Engineer: The target is a rhodanese-like domain-containing protein from Nitratidesulfovibrio: MVRSITPRELDDALCGEERMLLLDVRSRSERDLHPEAIPGSQWRDPANADTWLSSIPEGTSAVVYCAGGGEASRGIQSRLTARGVAARYLEGGLAAWQRQHGGEHGEQGGPAVRAGEGCTHAPLRGEPGGHIPAGG

The starting design is a 77-residue minibinder: SREEERLMRMIRGVVFTISIEKGMSEEEADEFLEYAWRNYRERLREKYAEHGPAAWDPIKPILEEIYREFLEAKRRQ

The two are predicted to dock like this:
């Protein structure tokens, strides 16, 4: 079982609509200082991990991240794996993902500068096709 | 748009979480997602704009309510 995922691999999975939980396990104070998160992630307070870990069904796919990919996310990944969850931690955490994804940072919705979105999966852009690829 | 892409990624994440909680098939989850997007996109967008990256928490109850409406709409057919 691969225990980690790189930022590029995560971006590919999100673009391909992989069915997974994306868990932000930064502390409450880290979230307050840096509120930007990976889109589609849900915050799970690591101080309450004993409470919420049991709510994740066995066999579920999950990616866990913290600020830098250190002990917080790796520890929770191990605990999820011990419960039968297909869990991976994000290498380098939110910081690494933001550096790689943020290199394309630009509010492209407004300016029609580029047509080169890397993701053919944009949910309703291909609206009439009715083709929402489940895996990419 | 980039903002619309971020919104959809948020909505997909919430829908997947609800689908696990409710035991939806993949087909039902896809139908629910499309229903929510077609009928409630503006409400979801407004909530996302209000909260930004923190929108997951306020959006989830909204989508749970929409799911109940979706089920009722299907049952009437």
């Amino acid at each position: 079982m691969v225990r980690s995922i790189t930022p590029r691999e995560l971006d590919d999975a999100l673009c391909g609509e992989e069915r997974m939980l994306l868990l932000d396990v930064r502390s409450r104070s880290e979230r307050d200082l840096h509120p930007e998160a990976i889109p589609g992630s849900q915050w799970r307070d690591p101080a309450n991990a004993d409470t919420w870990l049991s709510s994740i069904p066995e066999g579920t796919s999950a990616v866990v991240y913290c600020a830098g990919g250190g002990e917080a996310s790796r520890g929770i990944q191990s605990r999820l794996t011990a419960r039968g969850v297909a869990a991976r931690y994000l290498e380098g955490g939110l910081a690494a993902w933001q550096r790689q994804h943020g290199g394309e940072h630009g509010e492209q919705g407004g300016p029609a500068v580029r047509a080169g979105e890397g993701c053919t999966h944009a949910p309703l852009r291909g609206e009439p096709g009715g083709h929402i690829p489940a895996g990419g | 748009s980039r903002e619309e892409e971020r919104l959809m990624r948020m909505i997909r994440g919430v829908v997947f979480t609800i689908s696990i909680e409710k035991g939806m098939s993949e087909e039902e989850a896809d139908e629910f997602l499309e229903y929510a997007w077609r009928n409630y996109r503006e409400r979801l967008r407004e909530k996302y704009a209000e909260h930004g990256p923190a929108a997951w928490d306020p959006i989830k109850p909204i989508l749970e309510e929409i799911y109940r409406e979706f089920l009722e709409a299907k049952r009437r057919q």

Where does it sit?

Analyst: Mainly, its first helix lies across the target's Leu14, Glu17, Arg19, Leu21, Pro39 and Gln42. Every structure and outcome here comes from computation, with no laboratory measurement behind it. Each mutant is compared with the baseline, the best binder so far.

Engineer: Take F16Y, F32L and A54I. Phe16 packs against target Arg19, Met20 and Leu21; the other two make no stable contact. Does this mutant bind more tightly?

Analyst: No, predicted binding is weaker, with no reliable pose. Tyrosine's hydroxyl may suit that patch poorly, but any of the three could be responsible.

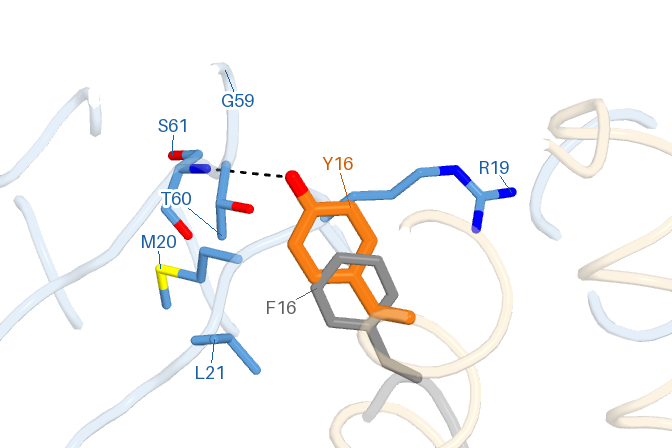
F16Y near target Arg19, Met20 and Leu21, with the old side chain gray, the new orange and target residues blue. Only one of the repeated predictions is pictured each time, with dashes for its possible hydrogen bonds; some don't hold up in repeat predictions, and the text doesn't count them.

Engineer: Would S1T, R2N and D30N help or hurt? Ser1 is free, Arg2 grazes target Glu104, and Asp30 forms a salt bridge with target Arg19.

Analyst: They hurt, in the prediction. None of the new residues holds a contact, and neutralizing Asp30 is the likeliest cost.

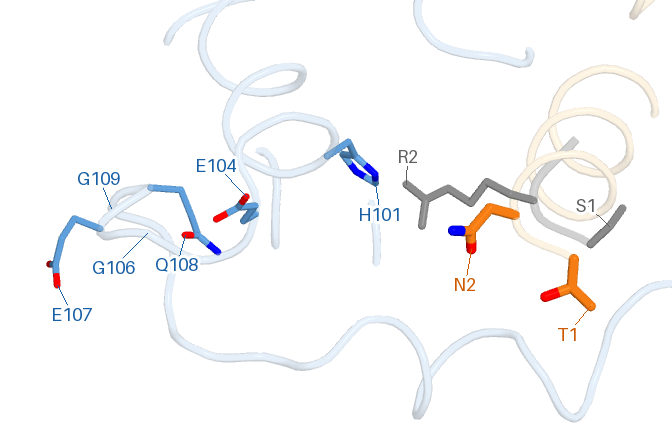
R2N and S1T near target His101, Glu104 and Glu107.

Engineer: How does binding shift with S1K and M10N? Met10 brushes target Pro39 and Gly40, while Ser1 has no partner.

Analyst: Predicted binding shifts downward. Asn10 packs against Pro39, but the binder moves. Its Thr17 loses a hydrogen bond to target Gln42 and its Lys60 nears target Arg44, probably a repulsive pairing.

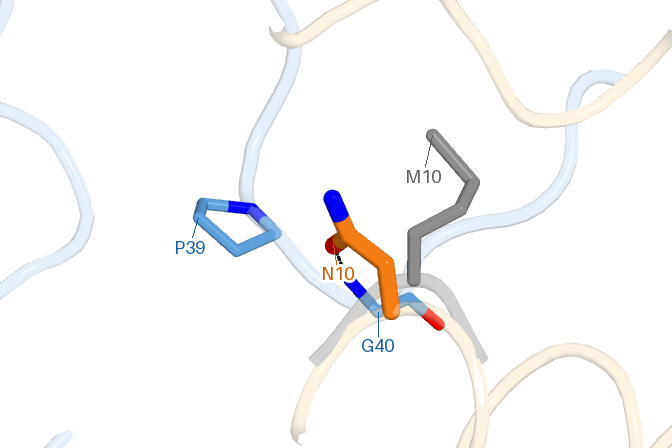
M10N beside target Pro39 and Gly40.

Engineer: F16Q changes the ring lying on target Arg19, Met20 and Leu21, and P53K the proline against target Glu36 and Ala37. Is binding tighter?

Analyst: No, it is predicted to be far weaker, and the placement is uncertain. Both mutations put polar groups where nonpolar rings packed, which may explain it.

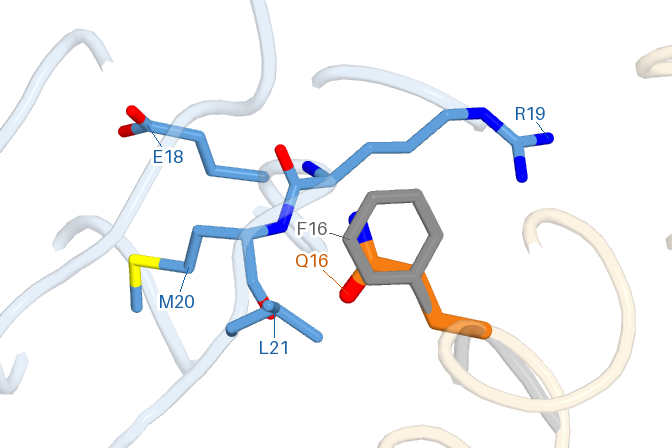
F16Q overlaid on the baseline pose, near target Arg19, Met20 and Leu21.

Engineer: Do F16E and T17Y help or hurt? Phe16 covers that same patch, and Thr17 hydrogen-bonds to target Gln42.

Analyst: They hurt badly in the model, leaving no trustworthy pose. Burying a carboxylate against Leu21 would be costly, and tyrosine may be too long to replace threonine.

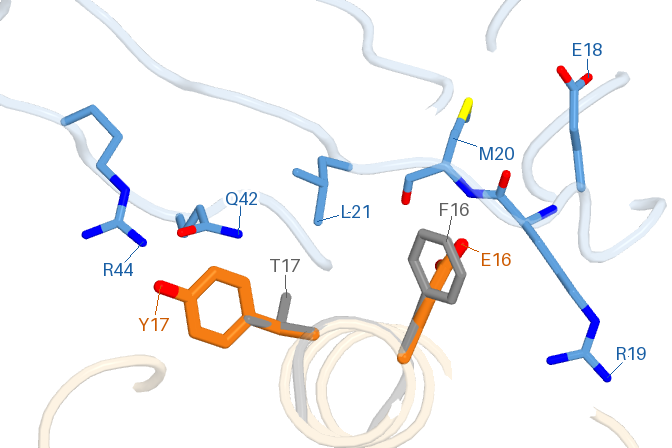
F16E and T17Y overlaid on the baseline pose, near target Leu21 and Gln42.

Engineer: And G13A with E26I? Gly13 skims target Gly40, and Glu26 packs and pairs its charge with target Arg19.

Analyst: Computed binding falls sharply, with no dependable pose. Isoleucine cannot form the salt bridge, and even a methyl at 13 may crowd the target.

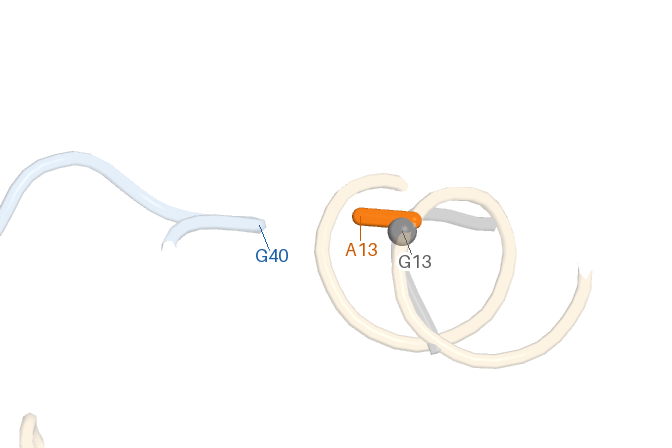
G13A overlaid on the baseline pose, beside target Gly40.

Engineer: Do E5R and R9L tighten binding? Glu5 grazes target Cys119. Arg9 bridges to target Asp11 and lies against Leu14 and Pro39.

Analyst: Yes, predicted binding is tighter, and this becomes the baseline. In a shifted pose, Leu9 keeps both packing partners without the salt bridge, while Arg5 brushes target Gly116, Glu117 and Cys119. Leucine plausibly suits that nonpolar spot, though the credit can't be divided.

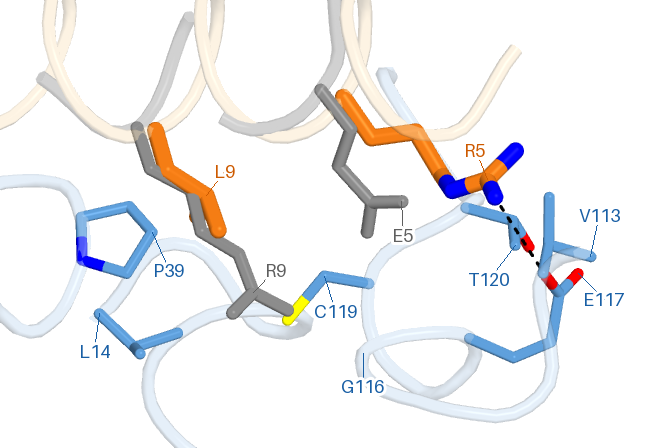
R9L and E5R near target Leu14, Pro39 and Glu117.

Engineer: Would R12K with E26I help? Arg12 and Glu26 form salt bridges with target Glu17 and Arg19, respectively.

Analyst: The model says they hurt. Lys12 hydrogen-bonds instead to the backbone of target Leu14 and Gly16, and Ile26 only packs against Arg19. Losing both bridges is the probable cause.

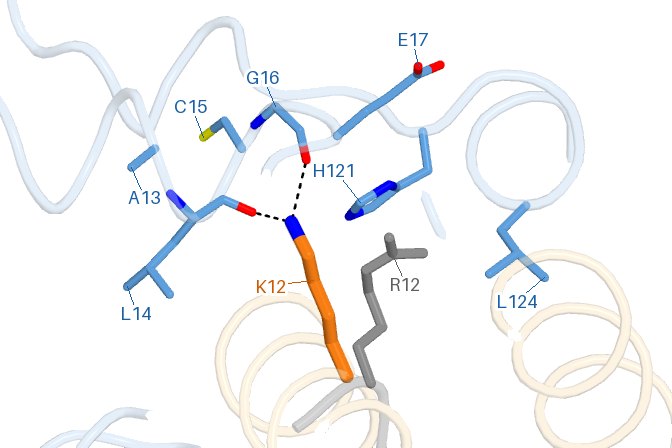
R12K near target Leu14, Gly16 and Glu17.

Engineer: Which way does binding move with R2Y and E26G? Arg2 now skims target Val113, and Glu26 holds target Arg19.

Analyst: Downward, as predicted by the model. Tyr2 finds no partner, Gly26 hardly reaches Arg19, and binder Leu9 leaves target Leu14. Binder Arg6 gains a bridge to target Glu36, apparently too little compensation.

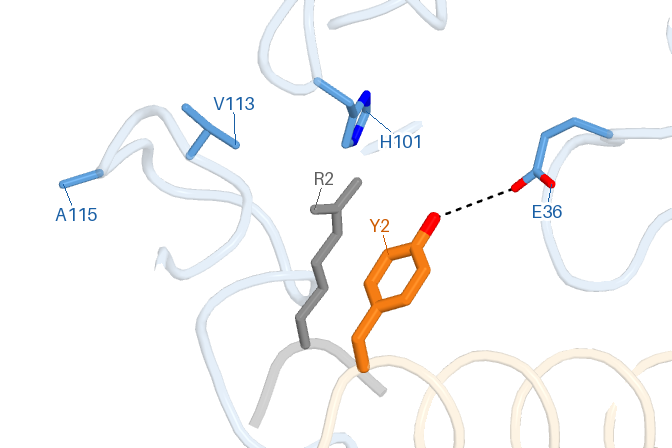
R2Y near target Glu36, His101 and Val113.

Engineer: Consider V14A, E26D and A29S. Val14 has no lasting contact, Glu26 pairs with target Arg19, and Ala29 grazes it. Tighter?

Analyst: Yes, computed binding is tighter, so all three join the baseline. Asp26 keeps the bridge, Ser29 still grazes Arg19, and Ala14 brushes target Gln42. As the binder resettles, its Gly13 backbone hydrogen-bonds to Gln42, and its Met10 and Thr17 pack against target Pro39 and Leu21. Smaller side chains may let it sit closer.

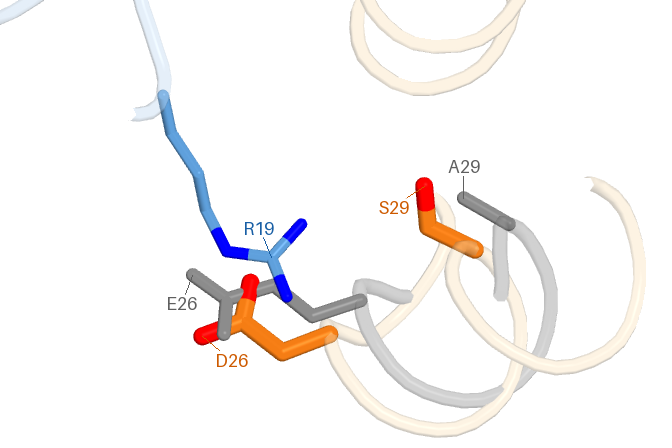
E26D and A29S beside target Arg19.

Engineer: Would E34K and R38K help or hurt? Glu34 lightly touches target Arg125 and Gly126, and Arg38 has no partner.

Analyst: Neither, really: predicted binding is about the same, and the baseline stays. Neither lysine engages the target, so these positions look peripheral, although some packing elsewhere is lost.

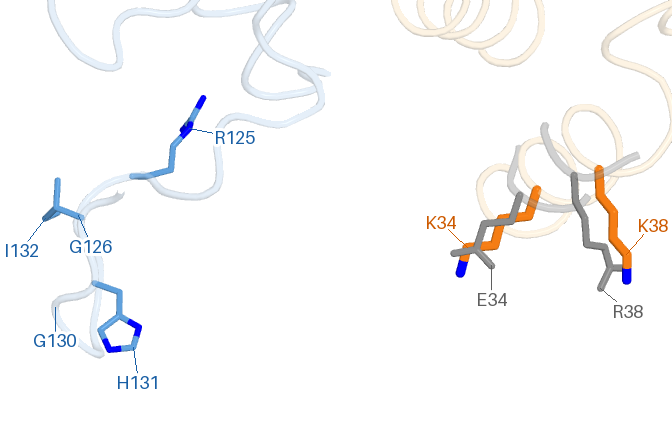
E34K and R38K near target Arg125 and Gly126.

Engineer: How does binding shift with R6G and D26Y? Arg6 rests on target Pro39, and Asp26 bridges to target Arg19.

Analyst: It shifts far downward in the prediction. Gly6 scarcely reaches Pro39, binder Met10 leaves it too, and Tyr26 packs against Arg19 without a bridge. Glycine may also loosen the helix.

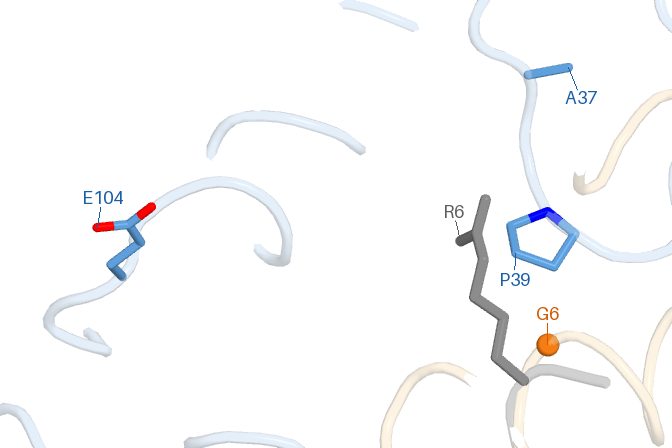
R6G near target Ala37 and Pro39.

Engineer: Are A54K and W56F tighter? Ala54 packs against target Gln42 and shares a backbone hydrogen bond with target Trp43. Trp56 lies on target Gln42 and Arg44.

Analyst: No, modelled binding is weaker. Lys54 trades its contacts for target Arg31 and a bridge to Asp32, while Phe56 keeps only Gln42. The new bridge seems not to repay the displaced loop.

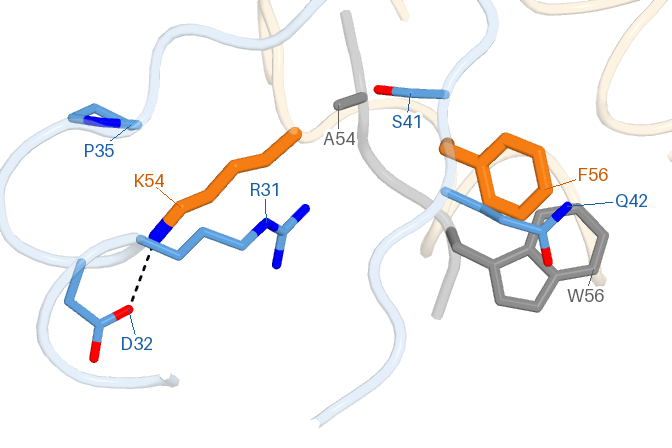
A54K and W56F near target Arg31, Asp32 and Gln42, with the old binder overlaid on the new pose.

Engineer: Would I20L and F32L help or hurt? Ile20 packs against target Leu21 and Pro57, and Phe32 makes no stable contact.

Analyst: They are predicted to help, and form the new baseline. Leu20 keeps only Leu21, and Leu32 stays off the target, so the contacts don't explain the gain. Leucine's preference for helices might contribute.

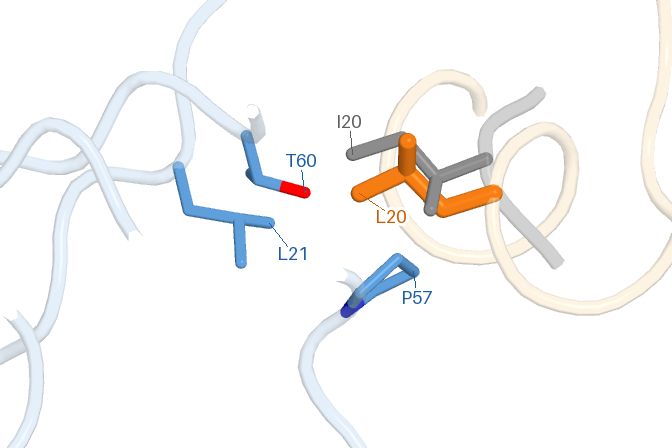
I20L near target Leu21, Pro57 and Thr60.

Engineer: What about R6D with A54K? Arg6 lies on target Pro39, and Ala54 sits against target Gln42 and Trp43.

Analyst: Predicted binding drops steeply. Asp6 still touches Pro39, but Lys54 moves to target Pro35, and binder Trp56 loses target Arg44. Lysine probably doesn't fit where alanine does.

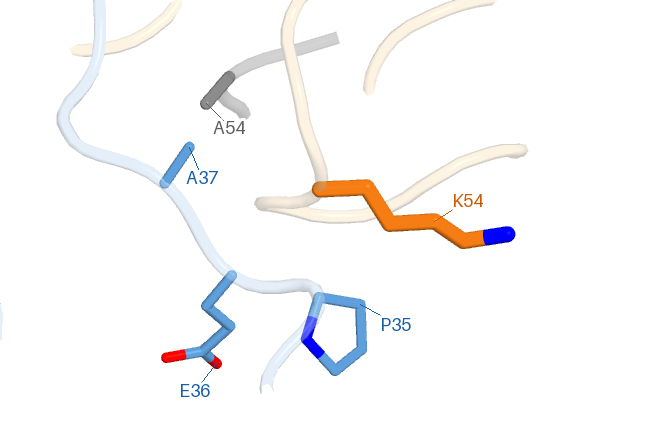
A54K near target Pro35, Glu36 and Ala37, with the old binder overlaid on the new pose.

Engineer: R6F and D26Y replace the arginine on target Pro39 and the aspartate paired with target Arg19. Is that tighter?

Analyst: No, binding is expected to weaken. Both rings pack against those same partners, but the bridge goes, which again suggests that 26 needs an acid.

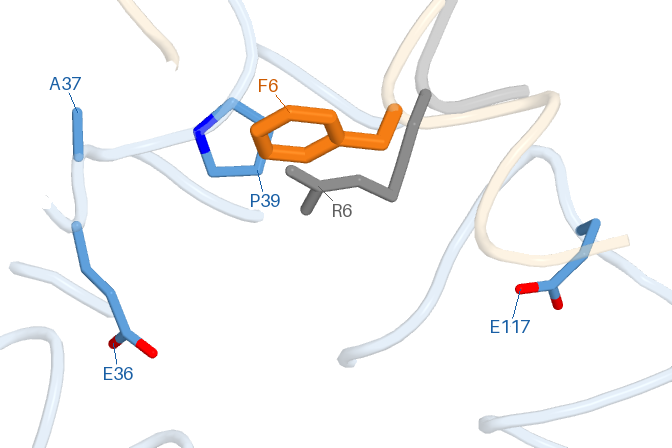
R6F near target Glu36, Ala37 and Pro39.

Engineer: Do A14E and A54T help or hurt? Ala14 grazes target Gln42, and Ala54 contacts both it and target Trp43.

Analyst: They hurt greatly, by the prediction. Glu14 gains a hydrogen bond to Gln42, but Thr54 moves to target Pro35, and binder Trp56 loses target Gln42 and Arg44. Even modest extra bulk may dislodge this loop.

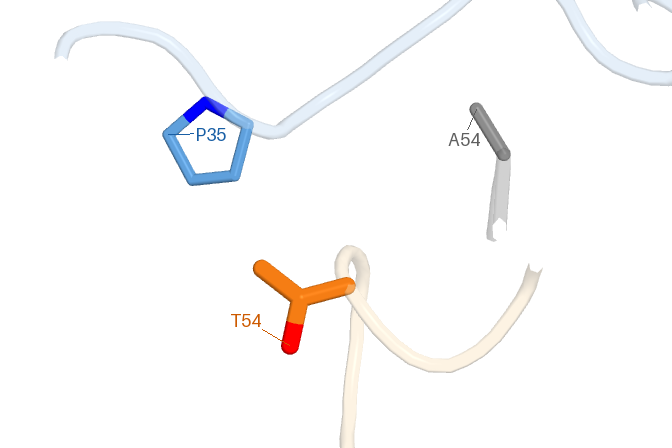
A54T beside target Pro35, with the old binder overlaid on the new pose.

Engineer: How does binding respond to R12K and F16V? Arg12 pairs with target Glu17, and Phe16 spans target Arg19 to Leu21.

Analyst: Computed binding goes down. Lys12 merely brushes target Leu14, and Val16 reaches only Arg19. Both seem too small to keep the original contacts.

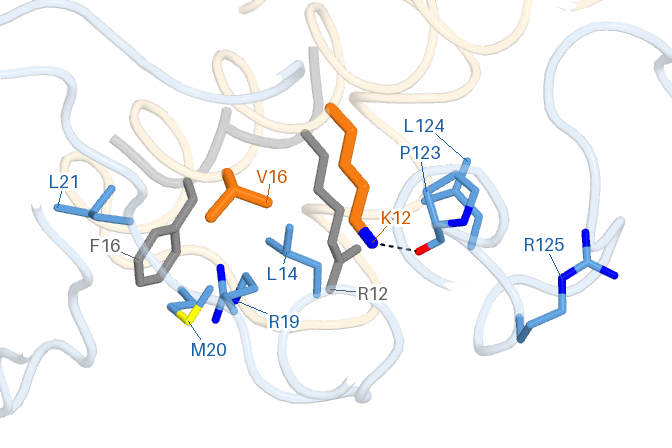
R12K and F16V near target Leu14, Arg19 and Leu21.

Engineer: Do I11V, E27R and A54K bind more tightly? Ile11 and Glu27 have no stable partners, and Ala54 meets target Gln42 and Trp43.

Analyst: No, predicted binding is much weaker. Val11 and Arg27 stay off the target, Lys54 again lands on target Pro35, and binder Gly13, Thr17 and Trp56 lose their bonds or packing with Gln42. That points to the lysine, without isolating it.

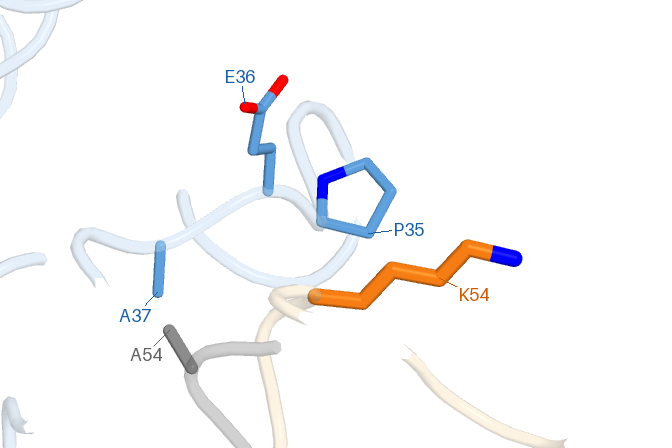
A54K near target Pro35, Glu36 and Ala37, with the old binder overlaid on the new pose.

Engineer: Which design comes out best?

Analyst: The one carrying E5R, R9L, V14A, I20L, E26D, A29S and F32L, predicted to bind far better than the start, with a confidently modelled interface: SREERRLMLMIRGAVFTISLEKGMSDEESDELLEYAWRNYRERLREKYAEHGPAAWDPIKPILEEIYREFLEAKRRQ

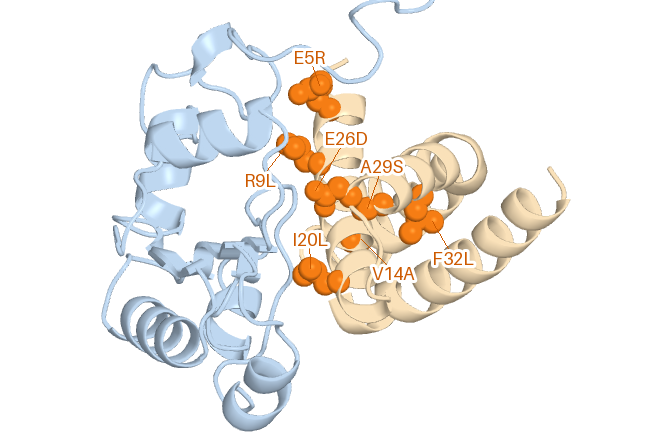
The final complex, with the target pale blue, the binder pale orange and side chains differing from the start as orange spheres.

Engineer: So what does this target want from a binder?

Analyst: Mutations always come in groups here, so each preference is an inference. The predictions favor a nonpolar face on the first helix: Leu9 against target Leu14 and Pro39, Arg6 and Met10 also on Pro39, Phe16 across target Arg19 to Leu21, and Leu20 on Leu21. Around it they favor complementary charges, with binder Arg2 and Arg12 meeting target Glu117 and Glu17, and acids at 26 and 30 holding target Arg19. Near target Gln42 they favor small residues, the binder's Gly13, Ala14, Thr17 and Ala54, with Trp56 alongside. They weigh against replacing Phe16, shortening Arg12, removing the acids or enlarging Ala54, even when a new contact appears in exchange.